# Fitting a minibinder to the helical face of HPr

The binder in this study covers a largely helical surface of HPr, a bacterial phosphocarrier protein. Methionine and isoleucine side chains lie there among small polar serines and a threonine, with an arginine and a lysine adding positive charge.

Target sequence: MEKRYLITSHAGVHARPATILVSSMAPFQAEVSLEYKEKKVNLKSIMGVMSLGIPEGATIKIAADGVDEVQAIEKIDEIIKANELGE

Starting binder, 74 residues: GEEEEEEVELSEAEIKSFDKKFKKATKKKIKEKRKAKGIEDESEESITIDEKIDAMLDLYPLIEAFLKEKRAQQ

A model of the two together, with the target as the first chain:
Amino acid sequence: MEKRYLITSHAGVHARPATILVSSMAPFQAEVSLEYKEKKVNLKSIMGVMSLGIPEGATIKIAADGVDEVQAIEKIDEIIKANELGE
Amino acid sequence: GEEEEEEVELSEAEIKSFDKKFKKATKKKIKEKRKAKGIEDESEESITIDEKIDAMLDLYPLIEAFLKEKRAQQ
């Protein structure tokens, strides 16, 4: 299962929003990935996410694969909206 | 000067090593914060999102230092 997001946060996916996303994914068994500019990283990896340097205006793809993939994507969608990270 | 939002090239091994160390440090930080409040619940099931975020933000300088060092190597 996957969704695309436009990053609208002024600082992009910087340390604070990255920390929120990564920490929230830890309870899920699904493998969760984030793709930016054809580079895909584990969304459960704080260093993986931070290494991408995702700016404002970026389009990212988040994919989850596992028994709880729907719940993982629903949580990601909630986090992105609640923190005004993107749409 | 365009230093912000620059991709940092890291190997899978470097990423995994840092993540493992950081996850362990995060759990230790939560345990320390709970102990300071008189809470001895060691269940990972009871860890709240707020606790995890708070601990990870306390440890954010580790993330910045690592990335700064790696950027200097590029």

An extended loop near the binder's N-terminus runs past target K39 and S51. The binder's first helix meets target S45 through G48, and its second reaches from target S24 across A15 to M50. All structures and outcomes here are computed predictions, and real binding may differ.

Each candidate applies its edits to the current lead, the best binder so far, beginning with the starting design.

## Around target S45, I20 and R16

The first candidate is E5Y/E6L/D19S. Binder E5 has no steady partner, and E6 grazes target S51 and G53. Binder D19 rests against target S45, hydrogen bonding to it and to the M47 backbone. In this variant, the predicted interaction is greatly weakened. Binder S19 keeps a hydrogen bond to target S45 but loses the backbone one. Aspartate may bridge these sites better than the shorter serine, though the loop edits could also contribute.

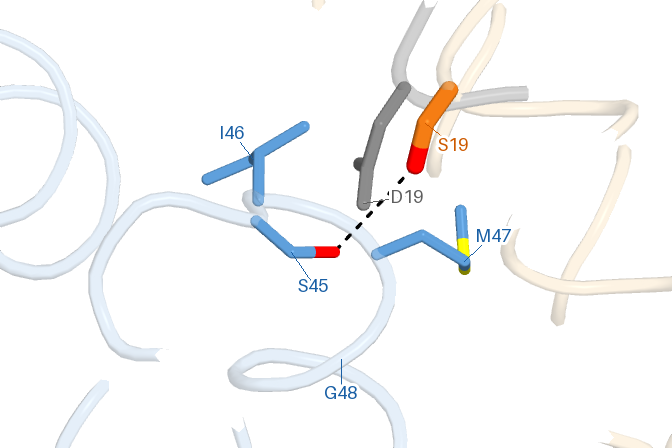
Binder edit D19S beside target S45, I46, M47 and G48, with the old side chain gray, the new one orange and target residues blue. Dashes in these pictures mark polar contacts in a single prediction; the text goes by what most predictions agree on, which may be fewer bonds.

F18V/I53H changes binder F18, which lies against target M47, and binder I53, which touches target I20. On this prediction, the pair would make binding weaker. Binder V18 still reaches target M47, while H53 gives up target I20 for a hydrogen bond to S23. That polar contact may be a poor exchange for covering a hydrophobic side chain.

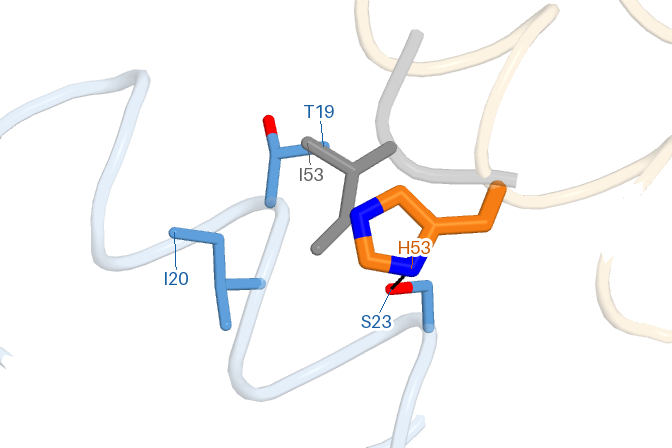
Binder edit I53H near target T19, I20 and S23.

F18M/L57Y replaces the same phenylalanine on target M47, along with binder L57, which spans target R16 and T19. Predicted binding moves downward. Methionine keeps the contact with target M47, but tyrosine holds only R16. Its long, flat ring possibly fits beside target T19 less well than a branched leucine.

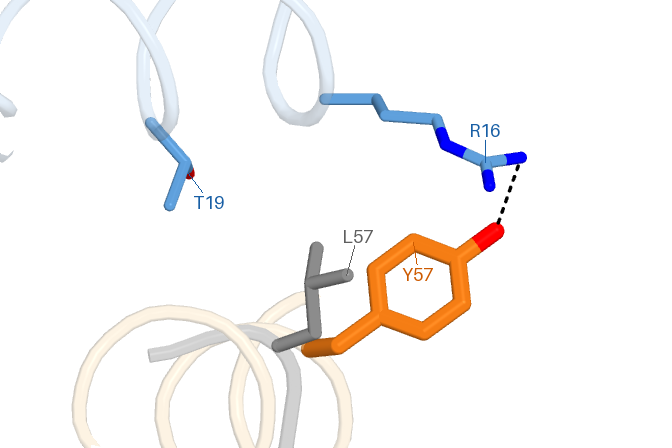
Binder edit L57Y with target R16 and T19.

E6Y/D19S alters the glutamate skimming target S51 and G53 and the aspartate bonded to target S45 and M47. The computed verdict is a large loss. The binder cannot be placed reliably, so there are no new contacts to interpret. Sharing D19S with the first candidate casts suspicion on that edit without isolating it.

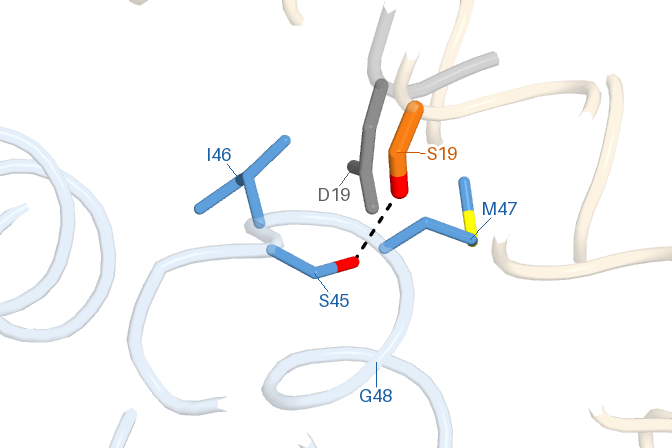
Binder edit D19S alongside target S45 through G48.

## The surface around target M47

In K52S/L57V/L67F, the original lysine touches target S23, the first leucine meets target R16 and T19, and the second covers target M47 and M50. The edited interface is predicted to bind worse. Binder F67 keeps both methionines and adds target S51, but binder S52 and V57 hardly reach their neighbors. Shortening these side chains probably loosens the second helix's fit.

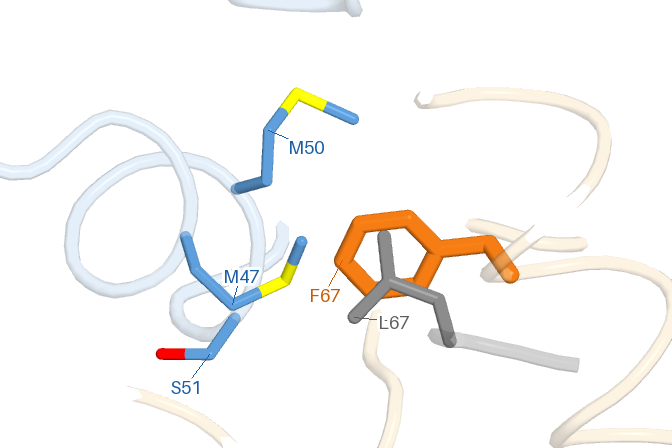
Binder edit L67F against target M47, M50 and S51.

I15Y/I53L replaces the isoleucine on target M47 and G48 and the one on target I20. For the modelled complex, this is a strongly affinity-reducing change. No dependable arrangement emerges. Glycine lets a partner approach closely, so a tyrosine near target G48 might crowd the interface, although leucine's different branching could matter too.

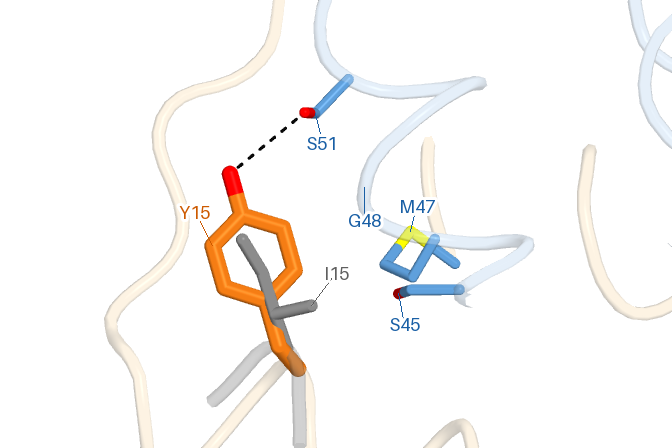
Binder edit I15Y near target S45, M47, G48 and S51.

Next comes L10M/I63Y/L67A. Binder L10 touches target M47 and S51, binder I63 meets target I46, and binder L67 covers target M47 and M50. The interaction is expected to be much weaker, and the binder's position becomes uncertain. Adding bulk at binder position 63 while removing it one helical turn away plausibly spoils the match between the surfaces.

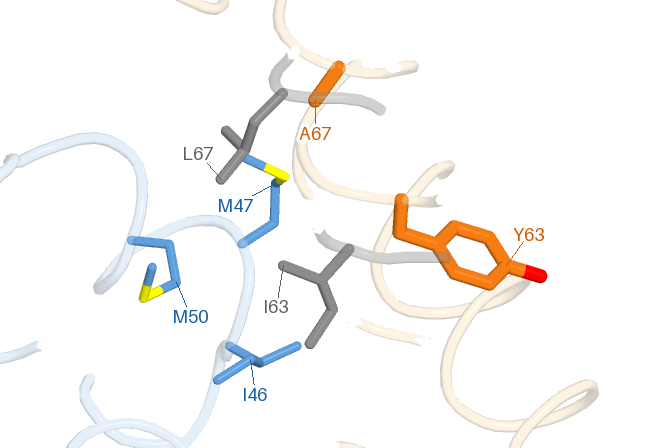
Binder edits I63Y and L67A with target I46, M47 and M50.

## The binder's loop and the patch at target A15

E7S/D19Y/Y60F edits the glutamate forming a salt bridge with target K39, the aspartate bonded to target S45 and M47, and the tyrosine on target A15. The direction of predicted binding is downward. Binder S7 hydrogen bonds to target K39, and binder F60 reaches target I46 and M50 as well as A15. However, binder Y19 loses the aspartate's hydrogen bonds, and nearby I15 comes off the target. Disruption along the first helix may outweigh the added packing.

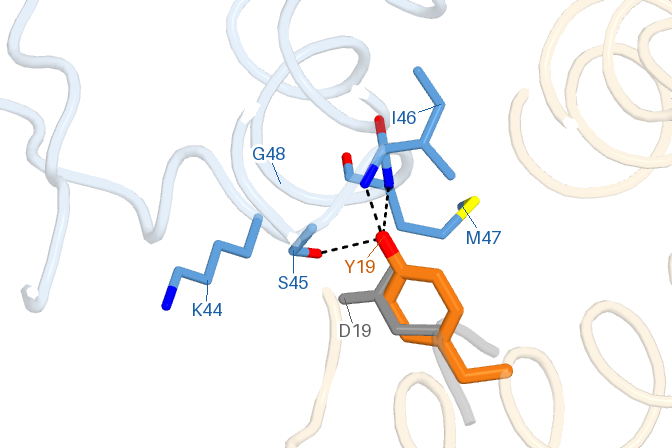
Binder edit D19Y beside target K44 through G48.

E6S/F18Y changes the glutamate that brushes target S51 and G53 and the phenylalanine on target M47. The predicted verdict is a loss. Binder S6 settles against target G53 and binder Y18 keeps target M47, but binder I15 loses target M47 and binder I63 loses target I46. The cost may lie in these indirect shifts.

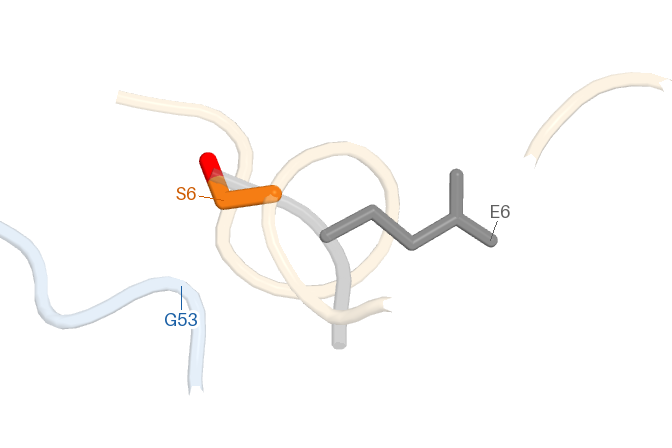
Binder edit E6S next to target G53.

I53V/Y60F, still made on the starting design, trims a carbon from the isoleucine on target I20 and the hydroxyl from the tyrosine on target A15. This interface is predicted to bind far better, and the candidate becomes the current lead.

Binder V53 touches target T19 as well as I20, while binder F60 spans target A15, I46 and M50. Elsewhere, binder L57 gains target A15 and binder I63 gains target M47. Slightly smaller, wholly nonpolar side chains seem to let the second helix sit more snugly. Neither edit is tested alone, and the earlier appearance of Y60F shows that it does not guarantee a predicted gain.

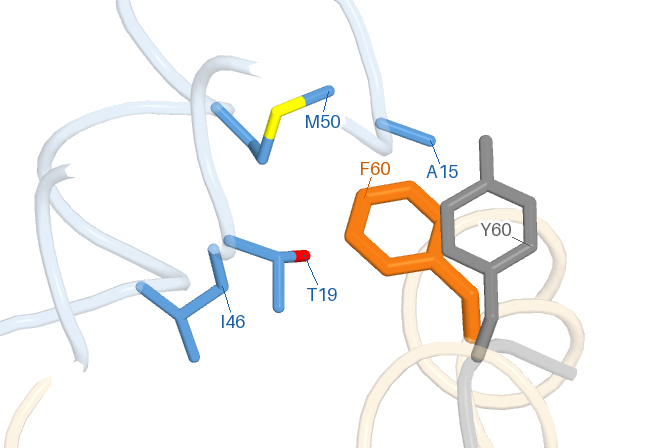
Binder edit Y60F among target A15, T19, I46 and M50.

## Along the binder's second helix

V53Q/L67Y replaces the valine on target T19 and I20 and the leucine now touching target M47, M50 and S51. The pair is expected to reduce affinity sharply. Binder Q53 turns to hydrogen bond with target S23, much as histidine does, while binder Y67 retains only target M50. Both positions appear to surrender useful hydrophobic packing.

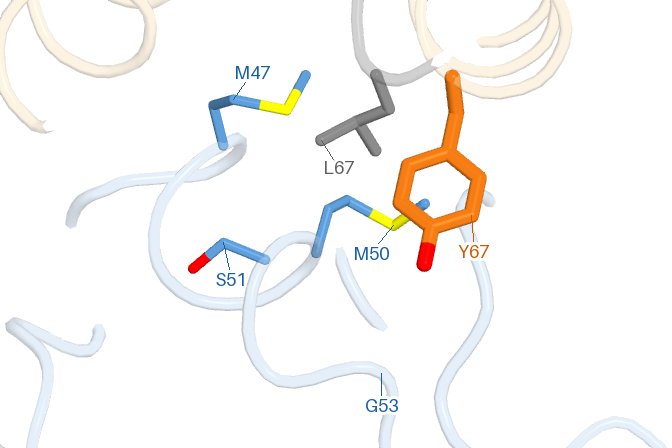
Binder edit L67Y near target M47, M50, S51 and G53.

L10T/V53E/F66D changes the leucine on target M47 and S51, the valine on target T19 and I20, and the phenylalanine on target M47. The modelled interaction is greatly weakened, with no trustworthy placement of the binder. Burying carboxylates against nonpolar groups strips away their water without compensation, which is a likely contributor.

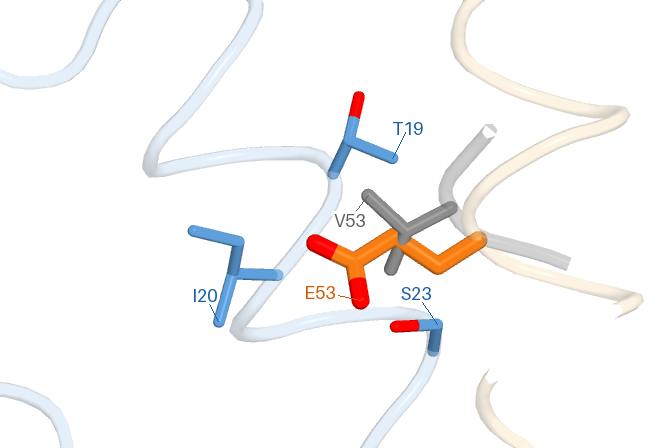
Binder edit V53E with target T19, I20 and S23.

V8L/D19Y/F60P touches the loop and both helices. Binder V8 shares a backbone hydrogen bond with target S51, binder D19 bonds to target S45 and M47, and binder F60 covers target A15, I46 and M50. On this prediction, binding would be far weaker. The complex has no reliable geometry. Proline removes the aromatic ring and may distort the helix, while tyrosine lacks the aspartate's carboxylate.

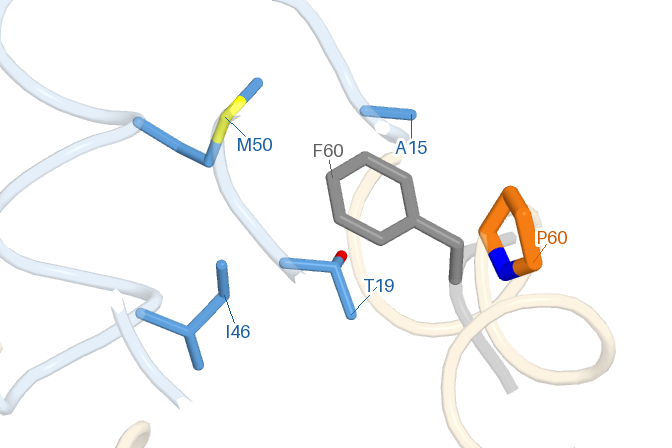
Binder edit F60P, laid onto the earlier design's pose, with target A15, T19, I46 and M50.

The next candidate is E5D/E40K/I63V. In the current lead, binder E5 rests on target P55, binder E40 has no steady target contact, and binder I63 meets target I46, M47 and M50. Predicted binding moves upward, and all three edits join I53V/Y60F in the current lead.

Binder D5 keeps target P55, binder K40 still lacks a steady partner, and binder V63 retains only target M50. These contacts do not explain the gain. Relief of crowding or altered overall charge is possible, but no single edit can take the credit.

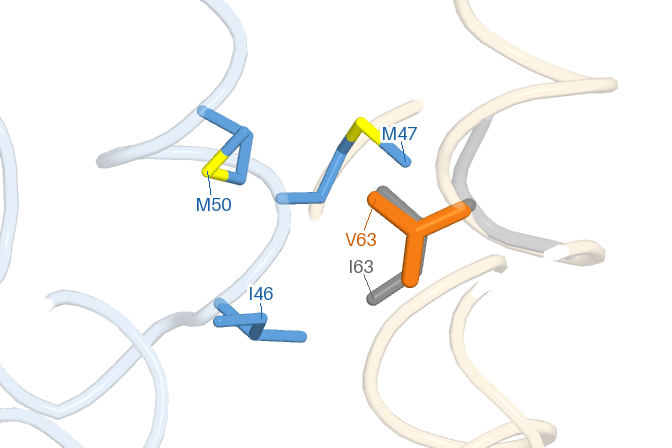
Binder edit I63V beside target I46, M47 and M50.

## From target R16 across to K39

In E6N/I49H/L57D, the original glutamate grazes target S51 and G53, the isoleucine grazes target S23 and S24, and the leucine lies across target A15, R16 and T19. The computed verdict is a heavy loss. Binder H49 hydrogen bonds to target S23 and S24, and binder D57 forms a salt bridge with target R16. These bonds compete with water and probably cannot repay the loss of leucine's packing.

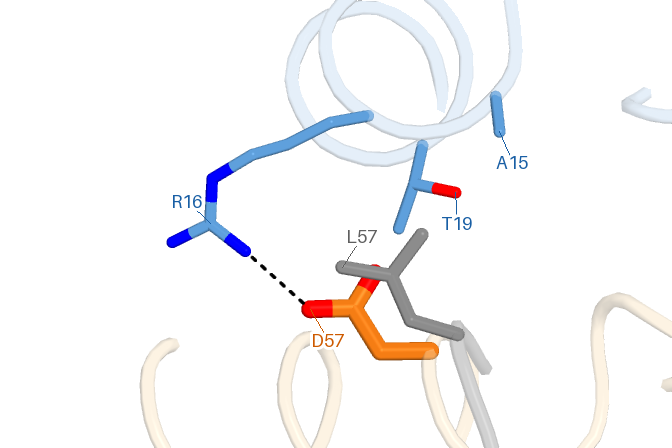
Binder edit L57D with target A15, R16 and T19.

E7W/D19L/I49W replaces the glutamate paired with target K39, the aspartate bonded to target S45 and M47, and the isoleucine skimming target S23 and S24. The interface is predicted to bind much worse, and its arrangement is unresolved. Leucine cannot supply the aspartate's side-chain hydrogen bonds, and the tryptophans may be hard to accommodate.

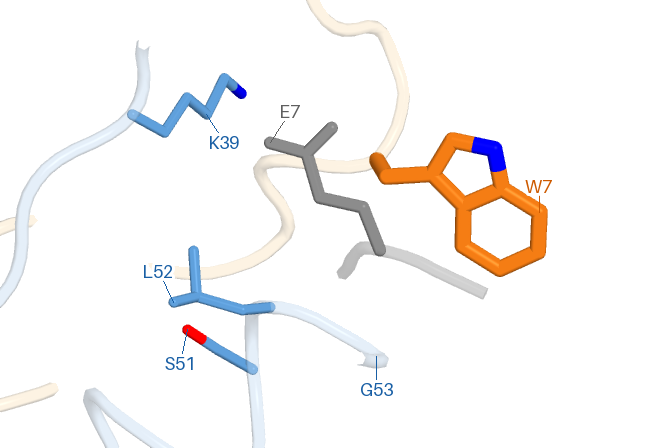
Binder edit E7W, laid onto the earlier design's pose, near target K39, S51, L52 and G53.

E7I/F18E changes the salt-bridge partner of target K39 and the phenylalanine on target M47. In the modelled complex, this is roughly affinity-neutral, so the current lead stays. Binder I7 lies against target K39 and L52, binder E18 still touches target M47, and binder D19 gains a hydrogen bond to the target I46 backbone. The new contacts may offset the missing salt bridge and the packing lost by binder L10 and I15.

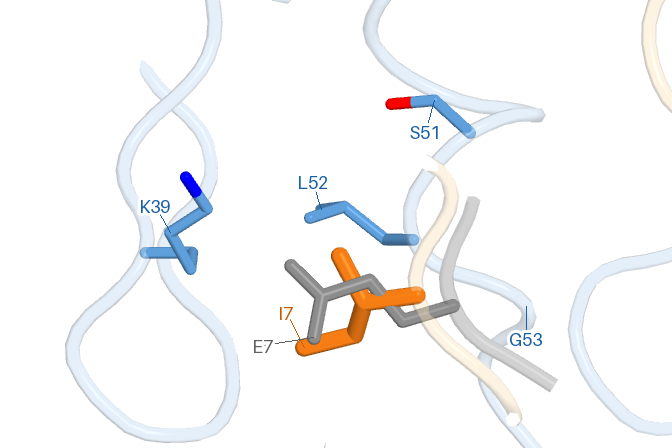
Binder edit E7I beside target K39, S51, L52 and G53.

V8S/F22Y/F60D edits the valine whose backbone bonds to target S51, the phenylalanine on target I46, and the phenylalanine across target A15, I46 and M50. The predicted interaction is severely weakened. Binder Y22 keeps its contact, but the loop loses its backbone bond and the salt bridge from binder E7. Binder D60 keeps target A15 and hydrogen bonds to T19 while abandoning I46 and M50. A loosened loop and an uncovered hydrophobic patch probably both contribute.

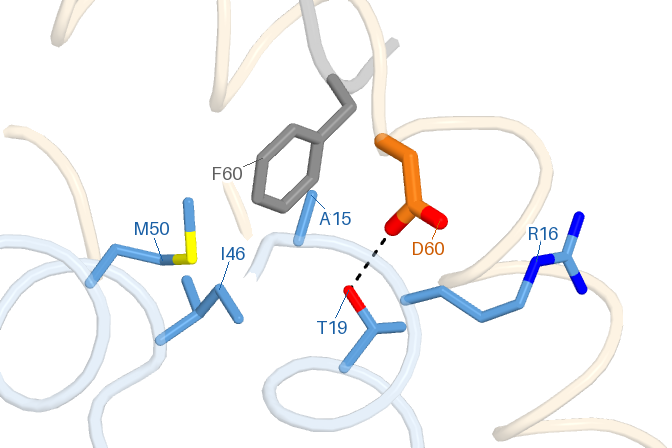
Binder edit F60D among target A15, R16, T19, I46 and M50.

## The whole interface

The best design overall carries E5D/E40K/I53V/Y60F/I63V. It is predicted to bind far better than the starting design, and its interface is modelled with confidence.

Final sequence: GEEEDEEVELSEAEIKSFDKKFKKATKKKIKEKRKAKGIKDESEESITIDEKVDAMLDLFPLVEAFLKEKRAQQ

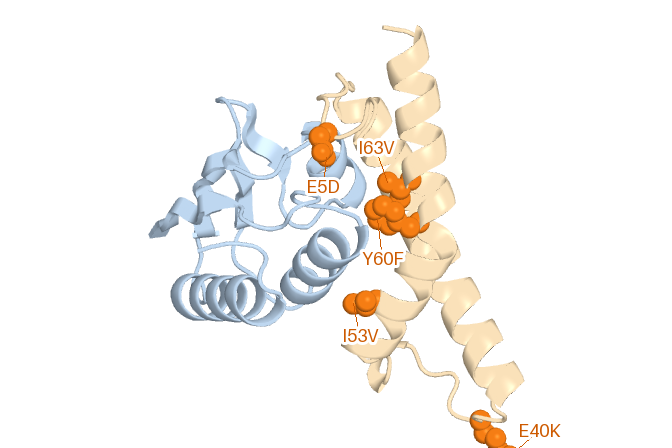
The final complex, with the target pale blue, the binder pale orange and side chains that differ from the start shown as orange spheres.

Because every candidate combines edits, the preferences of individual positions are inferences. Chiefly, the predictions favor a close hydrophobic cover over target I46, M47 and M50, supplied by binder L10, I15, F18, F22, M56, F60, V63, F66 and L67. Along the binder's second helix, they favor a compact valine at 53 against target T19 and I20, leucine at 57 across target A15, R16 and T19, and phenylalanine at 60. Valine suits binder position 63, and leucine suits 67.

The favored polar contacts are specific. Binder D19 bridges target S45 and the M47 backbone, and every candidate replacing it fares worse. The binder's loop pairs its backbone with target S51 at V8, while binder E7 and E9 form salt bridges with target K39. There is some latitude at binder positions 7 and 18, since E7I/F18E leaves predicted binding about the same.

The predictions argue against polar or charged replacements at binder positions 53, 57 and 60, proline within the second helix, and bulky rings at 15 or 63. On this face of HPr, they favor keeping well-fitted nonpolar packing over trading it for a new hydrogen bond or salt bridge.